Side-chain swaps in a minibinder against S-adenosylmethionine decarboxylase proenzyme

The starting design was an 87-residue minibinder modelled against S-adenosylmethionine decarboxylase proenzyme from Pseudomonadota. Its first strand paired with a strand near the target's C-terminus, and the following loop and helix covered the neighbouring surface. All structures here were computed, and every binding outcome was inferred from them without measurement.

Target sequence: MDALVSPLGMVSDNSPSEAQSVDTHGEAKDYFVERDGVRFAGTHLIVDLWGATNLDDPAHIDSVLREAAIETGATILHGHFHHFSPNGGVSGVLVLAESHVSIHTWPERSYAALDIFVCGICNPYLAVPVLKKGFQPERVQLAEHKRGLIG

Starting binder: GKRVIITPALRLPEVDADEFDEEATAAYMDKIYALMMKTARKAKREVSGPEAIIARAREILLEEYGGELKPNLEVLFSYEVEEVEEQ

Modelled complex:
């Protein structure tokens, strides 16, 4: 019996990810957090926006991602957004303190692929309402990975 | 020596954007992640080797906590083998 993947979908009932600073003083300054005896660097969300709009304007995309990053609690260091004229898509990245947000858009398919990696004390789920407002997607799909797991 | 680190991942299905509840989703994902880590720890106590551990962790998750898994949630157990320096 193989139960590797069960791809069926429903709206979930979750409390927010509760990342705590590491109790030991030796790791408090490196942004690693501890939960349930497991230490990790941050939470990485993979976000797909389908039926989305406003995907061919790099200035708009830049503005939406910066607002989204700020809502997660992250500090923005640098950003770059490249417009692929004449095809209209944008590839962009924000460098955050020890993390990032990236986006790739396909305006012709009304699709945006994002990834949001923030340190353990930040809440990446707070980016999603900003993305929904800025891009007006019809559907959202989300995956989550904890990064930098150490034993 | 060698250490097996279990790296769980979770994927929700597509949902209508106006039905996506960010707070509830975060809470649910955190709950399921904790259960996956719990079952992985149990599996490590029962079997050896990374593939056996993953297979056993899946069995425990489904047998003991299957009722906690919403339909269409994708659950992945994967692993990394880490070299640990012996002193």
């Amino acid at each position: 019996m193989d139960a590797l993947v069960s791809p069926l979908g429903m709206v979930s009932d979750n409390s927010p990810s509760e990342a705590q600073s590491v109790d030991t003083h030796g790791e408090a300054k490196d942004y690693f957090v501890e939960r349930d005896g497991v230490r990790f660097a941050g939470t990485h969300l993979i976000v797909d926006l389908w039926g989305a709009t406003n995907l061919d304007d790099p200035a708009h995309i830049d503005s939406v991602l910066r607002e989204a990053a700020i809502e997660t609690g992250a500090t923005i260091l640098h950003g770059h957004f490249h417009h692929f004229s004449p095809n209209g898509g944008v590839s962009g990245v924000l460098v955050l303190a020890e993390s990032h947000v990236s986006i790739h858009t396909w305006p012709e398919r009304s699709y945006a692929a994002l990834d949001i990696f923030v340190c353990g004390i930040c809440n990446p789920y707070l980016a999603v309402p900003v993305l929904k407002k800025g891009f007006q997607p019809e559907r959202v799909q989300l995956a989550e990975h904890k990064r930098g797991l150490i034993g | 020596g060698k250490r097996v680190i279990i790296t769980p991942a979770l994927r929700l299905p597509e949902v209508d954007a106006d039905e996506f509840d960010e707070e509830a989703t975060a809470a649910y994902m955190d709950k399921i992640y904790a259960l996956m880590m719990k079952t992985a720890r149990k599996a490590k106590r029962e079997v050896s080797g990374p593939e056996a551990i993953i297979a056993r962790a899946r069995e425990i998750l489904l047998e003991e906590y299957g009722g906690e898994l919403k339909p269409n949630l994708e659950v992945l157990f994967s692993y990394e083998v880490e070299e640990v320096e012996e002193q």

Binder Leu10, Leu12 and Val15 formed backbone hydrogen bonds with target Glu144, Leu142 and Val140, respectively. Binder Phe20, Glu22, Thr25 and Ala26 rested against the target helix bearing Tyr125, Val128 and Pro129. Farther along, binder Met29, Tyr33 and Met37 met target Glu144, Lys146 and Val38. Each candidate was one binder swap made in, and compared with, the current lead, initially this design.

Phenylalanine in place of Glu14 was predicted to be damaging. This loop glutamate had formed a salt bridge with target Arg139 and a hydrogen bond with target Trp50, while also touching Gln141. The ring only leaned against Arg139, and the binder moved, losing a hydrogen bond from its Leu12 backbone to target Gln141. The missing polar interactions probably contributed.

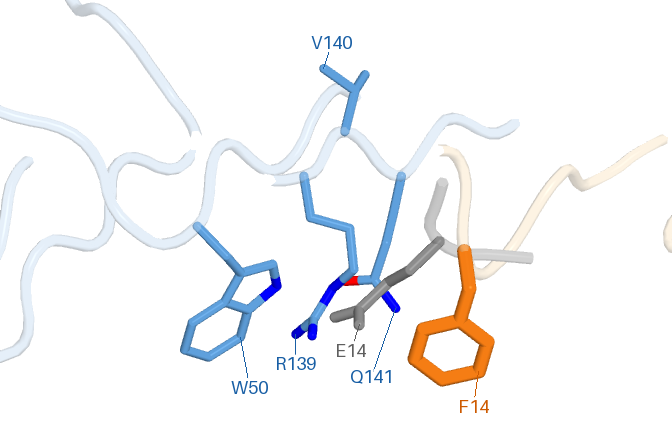
Phenylalanine in place of Glu14, with the old side chain gray, the new one orange, and target Trp50, Arg139, Val140 and Gln141 blue. Dashes in these pictures mark polar contacts in a single prediction; the discussion ignores those that don't recur across predictions.

Alanine in place of Glu59 was predicted to be tolerated. The binder settled differently, but neither residue engaged the target from this site on the second helix.

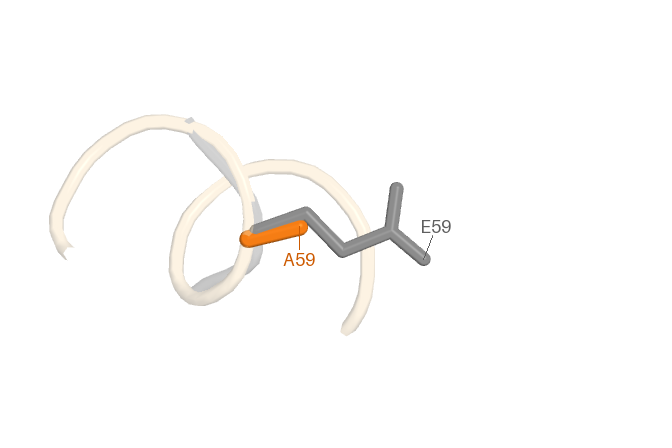
Alanine in place of Glu59, with the old binder overlaid on the new pose and no target residue nearby.

With phenylalanine in place of Glu23, the prediction was neutral. The ring reached from the first helix to target Leu126, where glutamate had lacked a partner, and the repositioned binder gained a salt bridge between its Asp30 and target Lys146. These additions brought no net benefit, so the starting design remained the current lead.

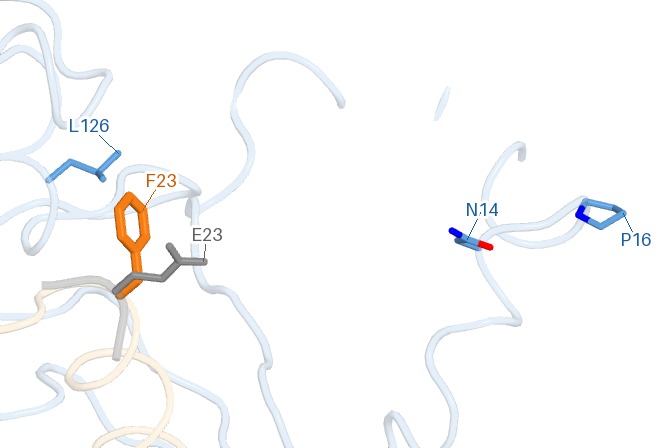
Phenylalanine in place of Glu23, beside target Asn14, Pro16 and Leu126.

Phenylalanine in place of Tyr33 was predicted to be advantageous. Tyrosine on the first helix had lain against target Lys146, whereas phenylalanine touched both Lys146 and Glu144 as the binder adjusted. The swap removed only a hydroxyl, which may have let the ring sit more comfortably against the carbon portions of those charged side chains. This candidate became the current lead.

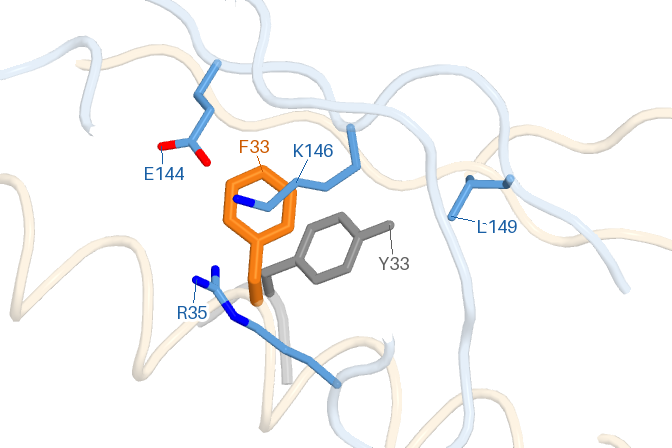
Phenylalanine in place of Tyr33, among target Arg35, Glu144, Lys146 and Leu149.

Arginine in place of Lys38 made no appreciable predicted difference. It preserved the positive charge at a first-helix position where neither side chain had a lasting target partner.

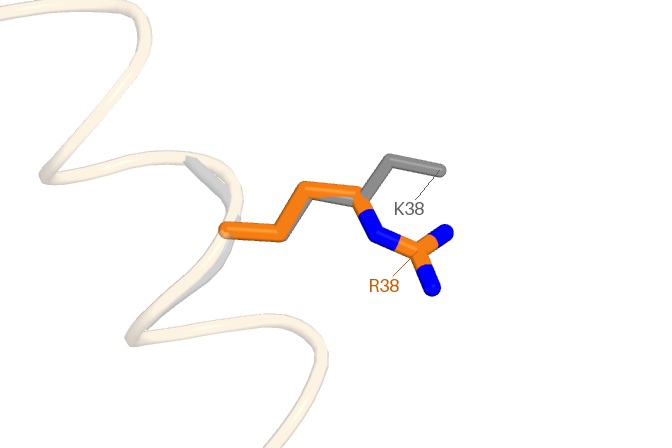
Arginine in place of Lys38, with the old binder superposed on the new pose and no target residue in range.

For glycine in place of Met29, the predicted effect was damaging. Methionine had rested against target Glu144, and glycine left nothing to reach it. The hydrogen bond between binder Glu14 and target Trp50 also disappeared, although binder Leu12 gained contact with target Leu142. Lost packing was a plausible cause, as was glycine's tendency to loosen a helix.

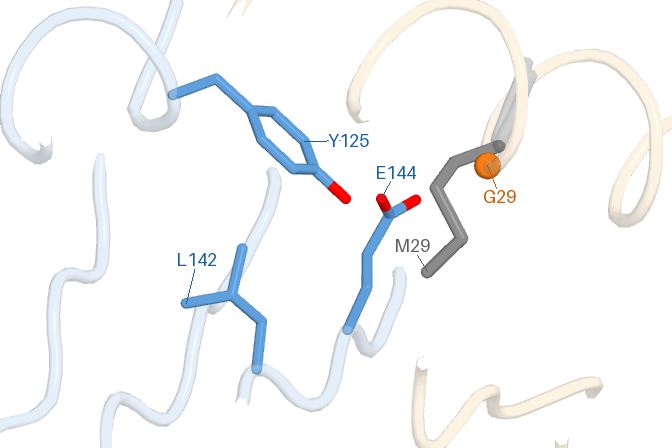
Glycine in place of Met29, near target Tyr125, Leu142 and Glu144.

Phenylalanine in place of Leu10 was predicted to be damaging. It kept the strand's backbone hydrogen bond to target Glu144 and added side-chain contact with that residue, but binder Phe33 lost its own contact there. The larger ring may have disturbed an arrangement that suited leucine, and the current lead stayed unchanged.

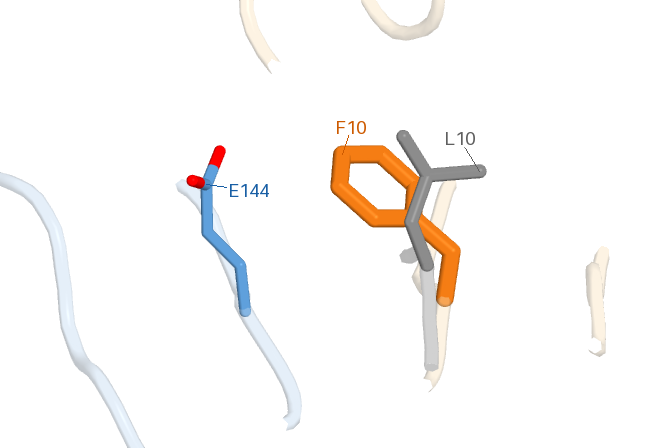
Phenylalanine in place of Leu10, next to target Glu144.

The candidate with proline in place of Glu22 came out as advantageous in the predictions. In the current lead, glutamate had touched target Val128 and Pro129 and formed a salt bridge with Lys132. Proline instead nestled against target Tyr125, Leu126 and Pro129. Its compact ring plausibly suited this nonpolar patch, and proline is often accommodated at the start of a helix.

The binder also repositioned, so the benefit may not have been purely local. Its Leu12 and Val15 gained packing against target Leu142 and Val140, its Pro13 took over hydrogen bonding to target Gln141 from Arg11 and Leu12, and its Glu14 lost the bond to target Trp50. Pro22 was carried forward with Phe33.

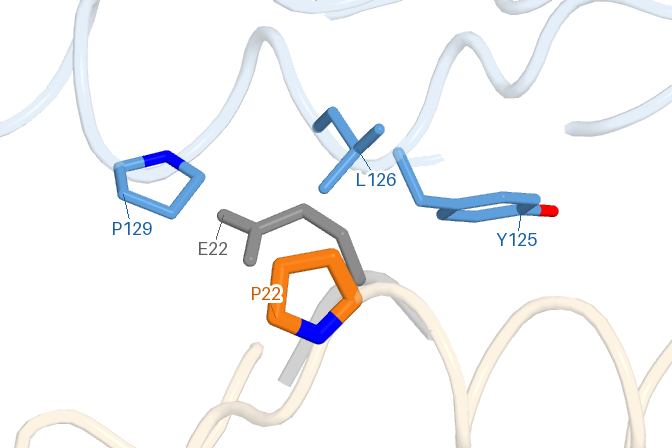
Proline in place of Glu22, with the old binder overlaid on the new pose beside target Tyr125, Leu126 and Pro129.

Methionine in place of Arg11 was predicted to be tolerated. Both side chains lay against target Ala143, and arginine had already lost its hydrogen bond to target Gln141. The charge appeared dispensable at this strand position, but the swap was not kept.

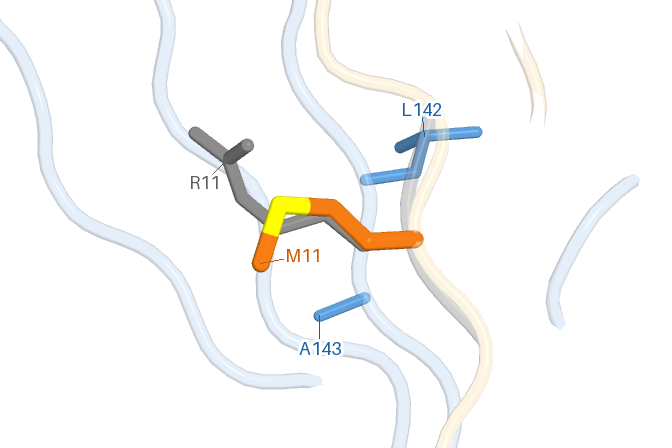
Methionine in place of Arg11, with the old binder superposed on the new pose near target Leu142 and Ala143.

Isoleucine in place of Leu76 had a damaging predicted effect. Neither residue consistently touched the target from the second strand. Elsewhere, binder Ala17 lost its backbone hydrogen bond to target Lys132, while binder Pro8 gained contact with target Leu149. An indirect effect through the binder's fold was possible, but the local contacts did not explain the result.

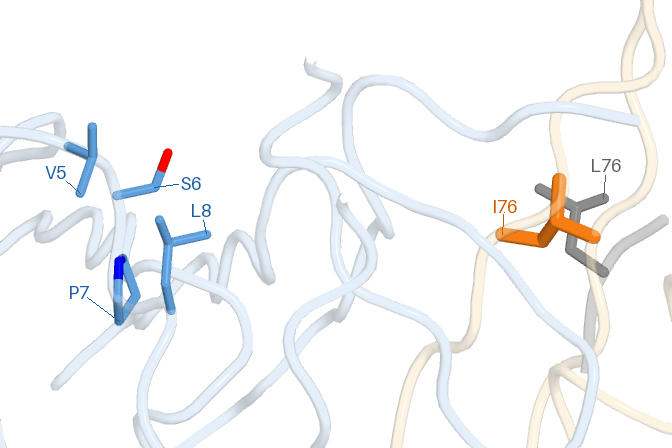
Isoleucine in place of Leu76, with target Val5, Ser6, Pro7 and Leu8.

Lysine in place of Leu10 was predicted to be severely damaging. The backbone hydrogen bond to target Glu144 survived, and lysine even added a salt bridge to it, so the contacts alone did not account for the drop. Since phenylalanine had also fared poorly, leucine's particular shape and nonpolar character may both have mattered, perhaps for the binder's own packing.

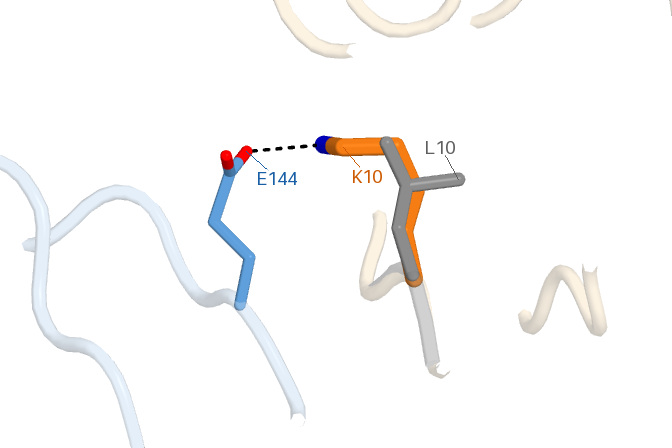
Lysine in place of Leu10, beside target Glu144.

Serine in place of Ala9 was tolerated in the prediction. Alanine on the first strand had only grazed target Glu144 and His145. Serine met His145 more fully, but that was not enough to displace the current lead.

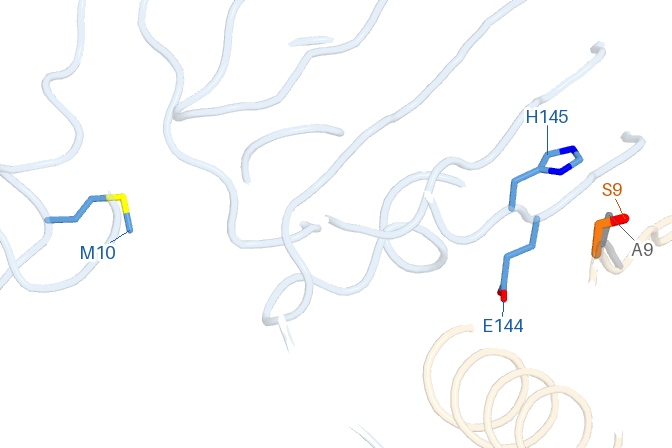
Serine in place of Ala9, near target Met10, Glu144 and His145.

With serine in place of Lys2, predicted binding was essentially unchanged. Neither residue held on to the target from the beginning of the first strand, and a new backbone hydrogen bond from binder Asp16 to target Lys132 brought no evident advantage.

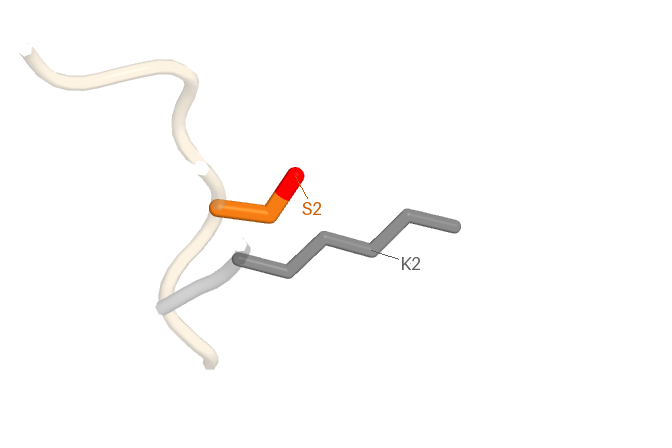
Serine in place of Lys2, with the old binder overlaid on the new pose and no target residue close by.

Glutamate in place of Tyr79 was predicted to be neutral. The binder's placement changed, but this second-strand position made no persistent target contact with either the ring or the acid.

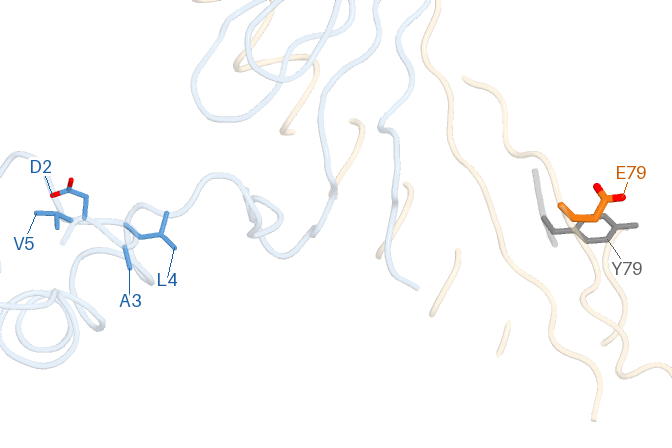
Glutamate in place of Tyr79, with target Asp2, Ala3, Leu4 and Val5.

Leucine in place of Ala17 was predicted to be advantageous. The loop retained its backbone hydrogen bond to target Lys132, while the longer side chain added packing against both Lys132 and Val140. Neighbouring binder Asp18 also gained a salt bridge to that lysine. Leucine probably filled space between the target's helix and strand that alanine could not reach. It joined Pro22 and Phe33 in the current lead.

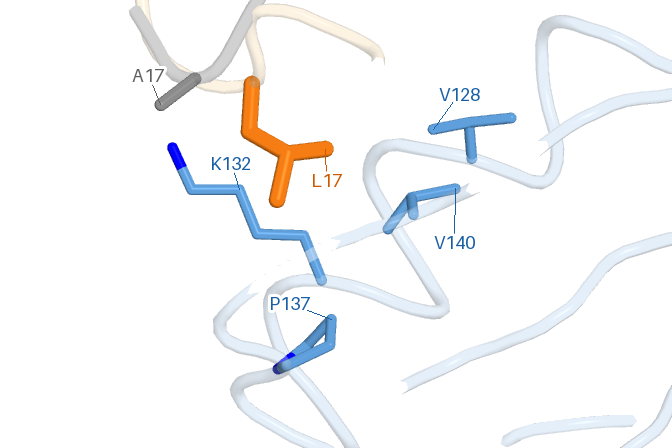
Leucine in place of Ala17, among target Val128, Lys132, Pro137 and Val140.

The prediction for glycine in place of Ala34 was that it would be tolerated. Alanine on the first helix had sat against target Asp36, while glycine merely brushed Asp36 and Val38. That small contact apparently contributed little.

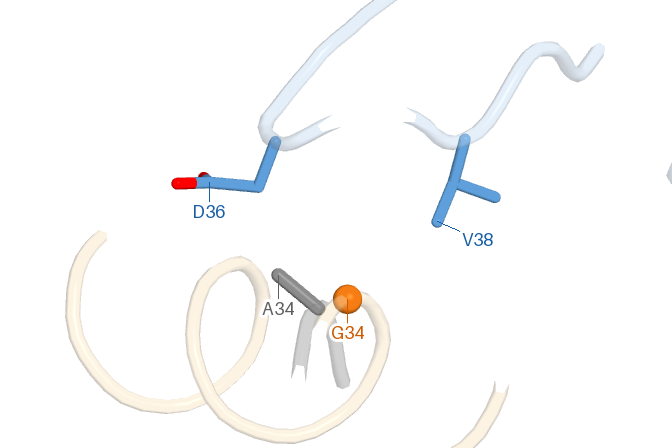
Glycine in place of Ala34, near target Asp36 and Val38.

Glycine in place of Pro50 left the prediction about where it was. Both residues sat clear of the target on the second helix, and the current lead kept its proline.

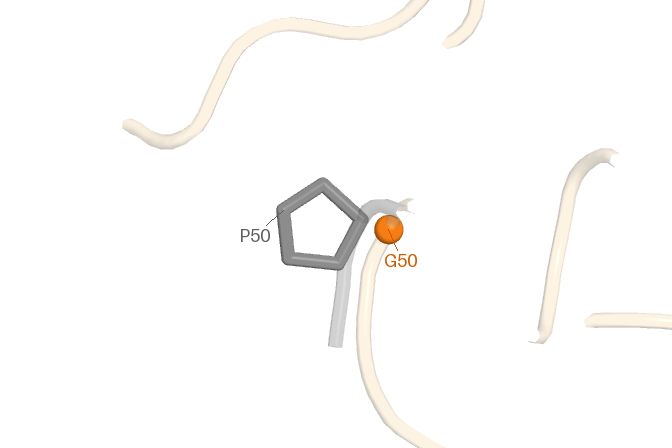
Glycine in place of Pro50, with no target residue near enough to show.

The best design overall combined leucine in place of Ala17, proline in place of Glu22 and phenylalanine in place of Tyr33. It was predicted to be far better than the start, and its interface was modelled with confidence.

Final binder: GKRVIITPALRLPEVDLDEFDPEATAAYMDKIFALMMKTARKAKREVSGPEAIIARAREILLEEYGGELKPNLEVLFSYEVEEVEEQ

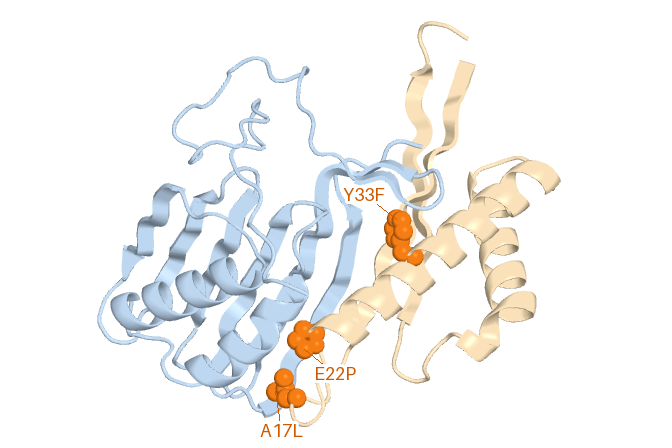
The whole final complex, with the target pale blue, the binder pale orange and the side chains that differ from the start as orange spheres.

Against this target, the predictions favored backbone pairing from binder Leu10, Leu12 and Val15 to target Glu144, Leu142 and Val140, supported by well-fitted nonpolar side chains. These were leucine at binder position 17 against target Lys132 and Val140, proline at 22 against target Tyr125, Leu126 and Pro129, methionine at 29 against target Tyr125 and Glu144, and phenylalanine at 33, which ended up against target Val38, Lys146 and Leu149. Binder Phe20, Thr25 and Met37 extended that surface, and Asp18 paired with target Lys132, though none of these was varied.

The predictions disfavored phenylalanine at binder position 14, glycine at 29, isoleucine at 76, and phenylalanine or especially lysine at 10. Most swaps outside the interface changed little, and an extra contact or salt bridge did not guarantee a gain. The favored pattern was to preserve the paired strand and improve the nonpolar fit of the loop and helix beside it.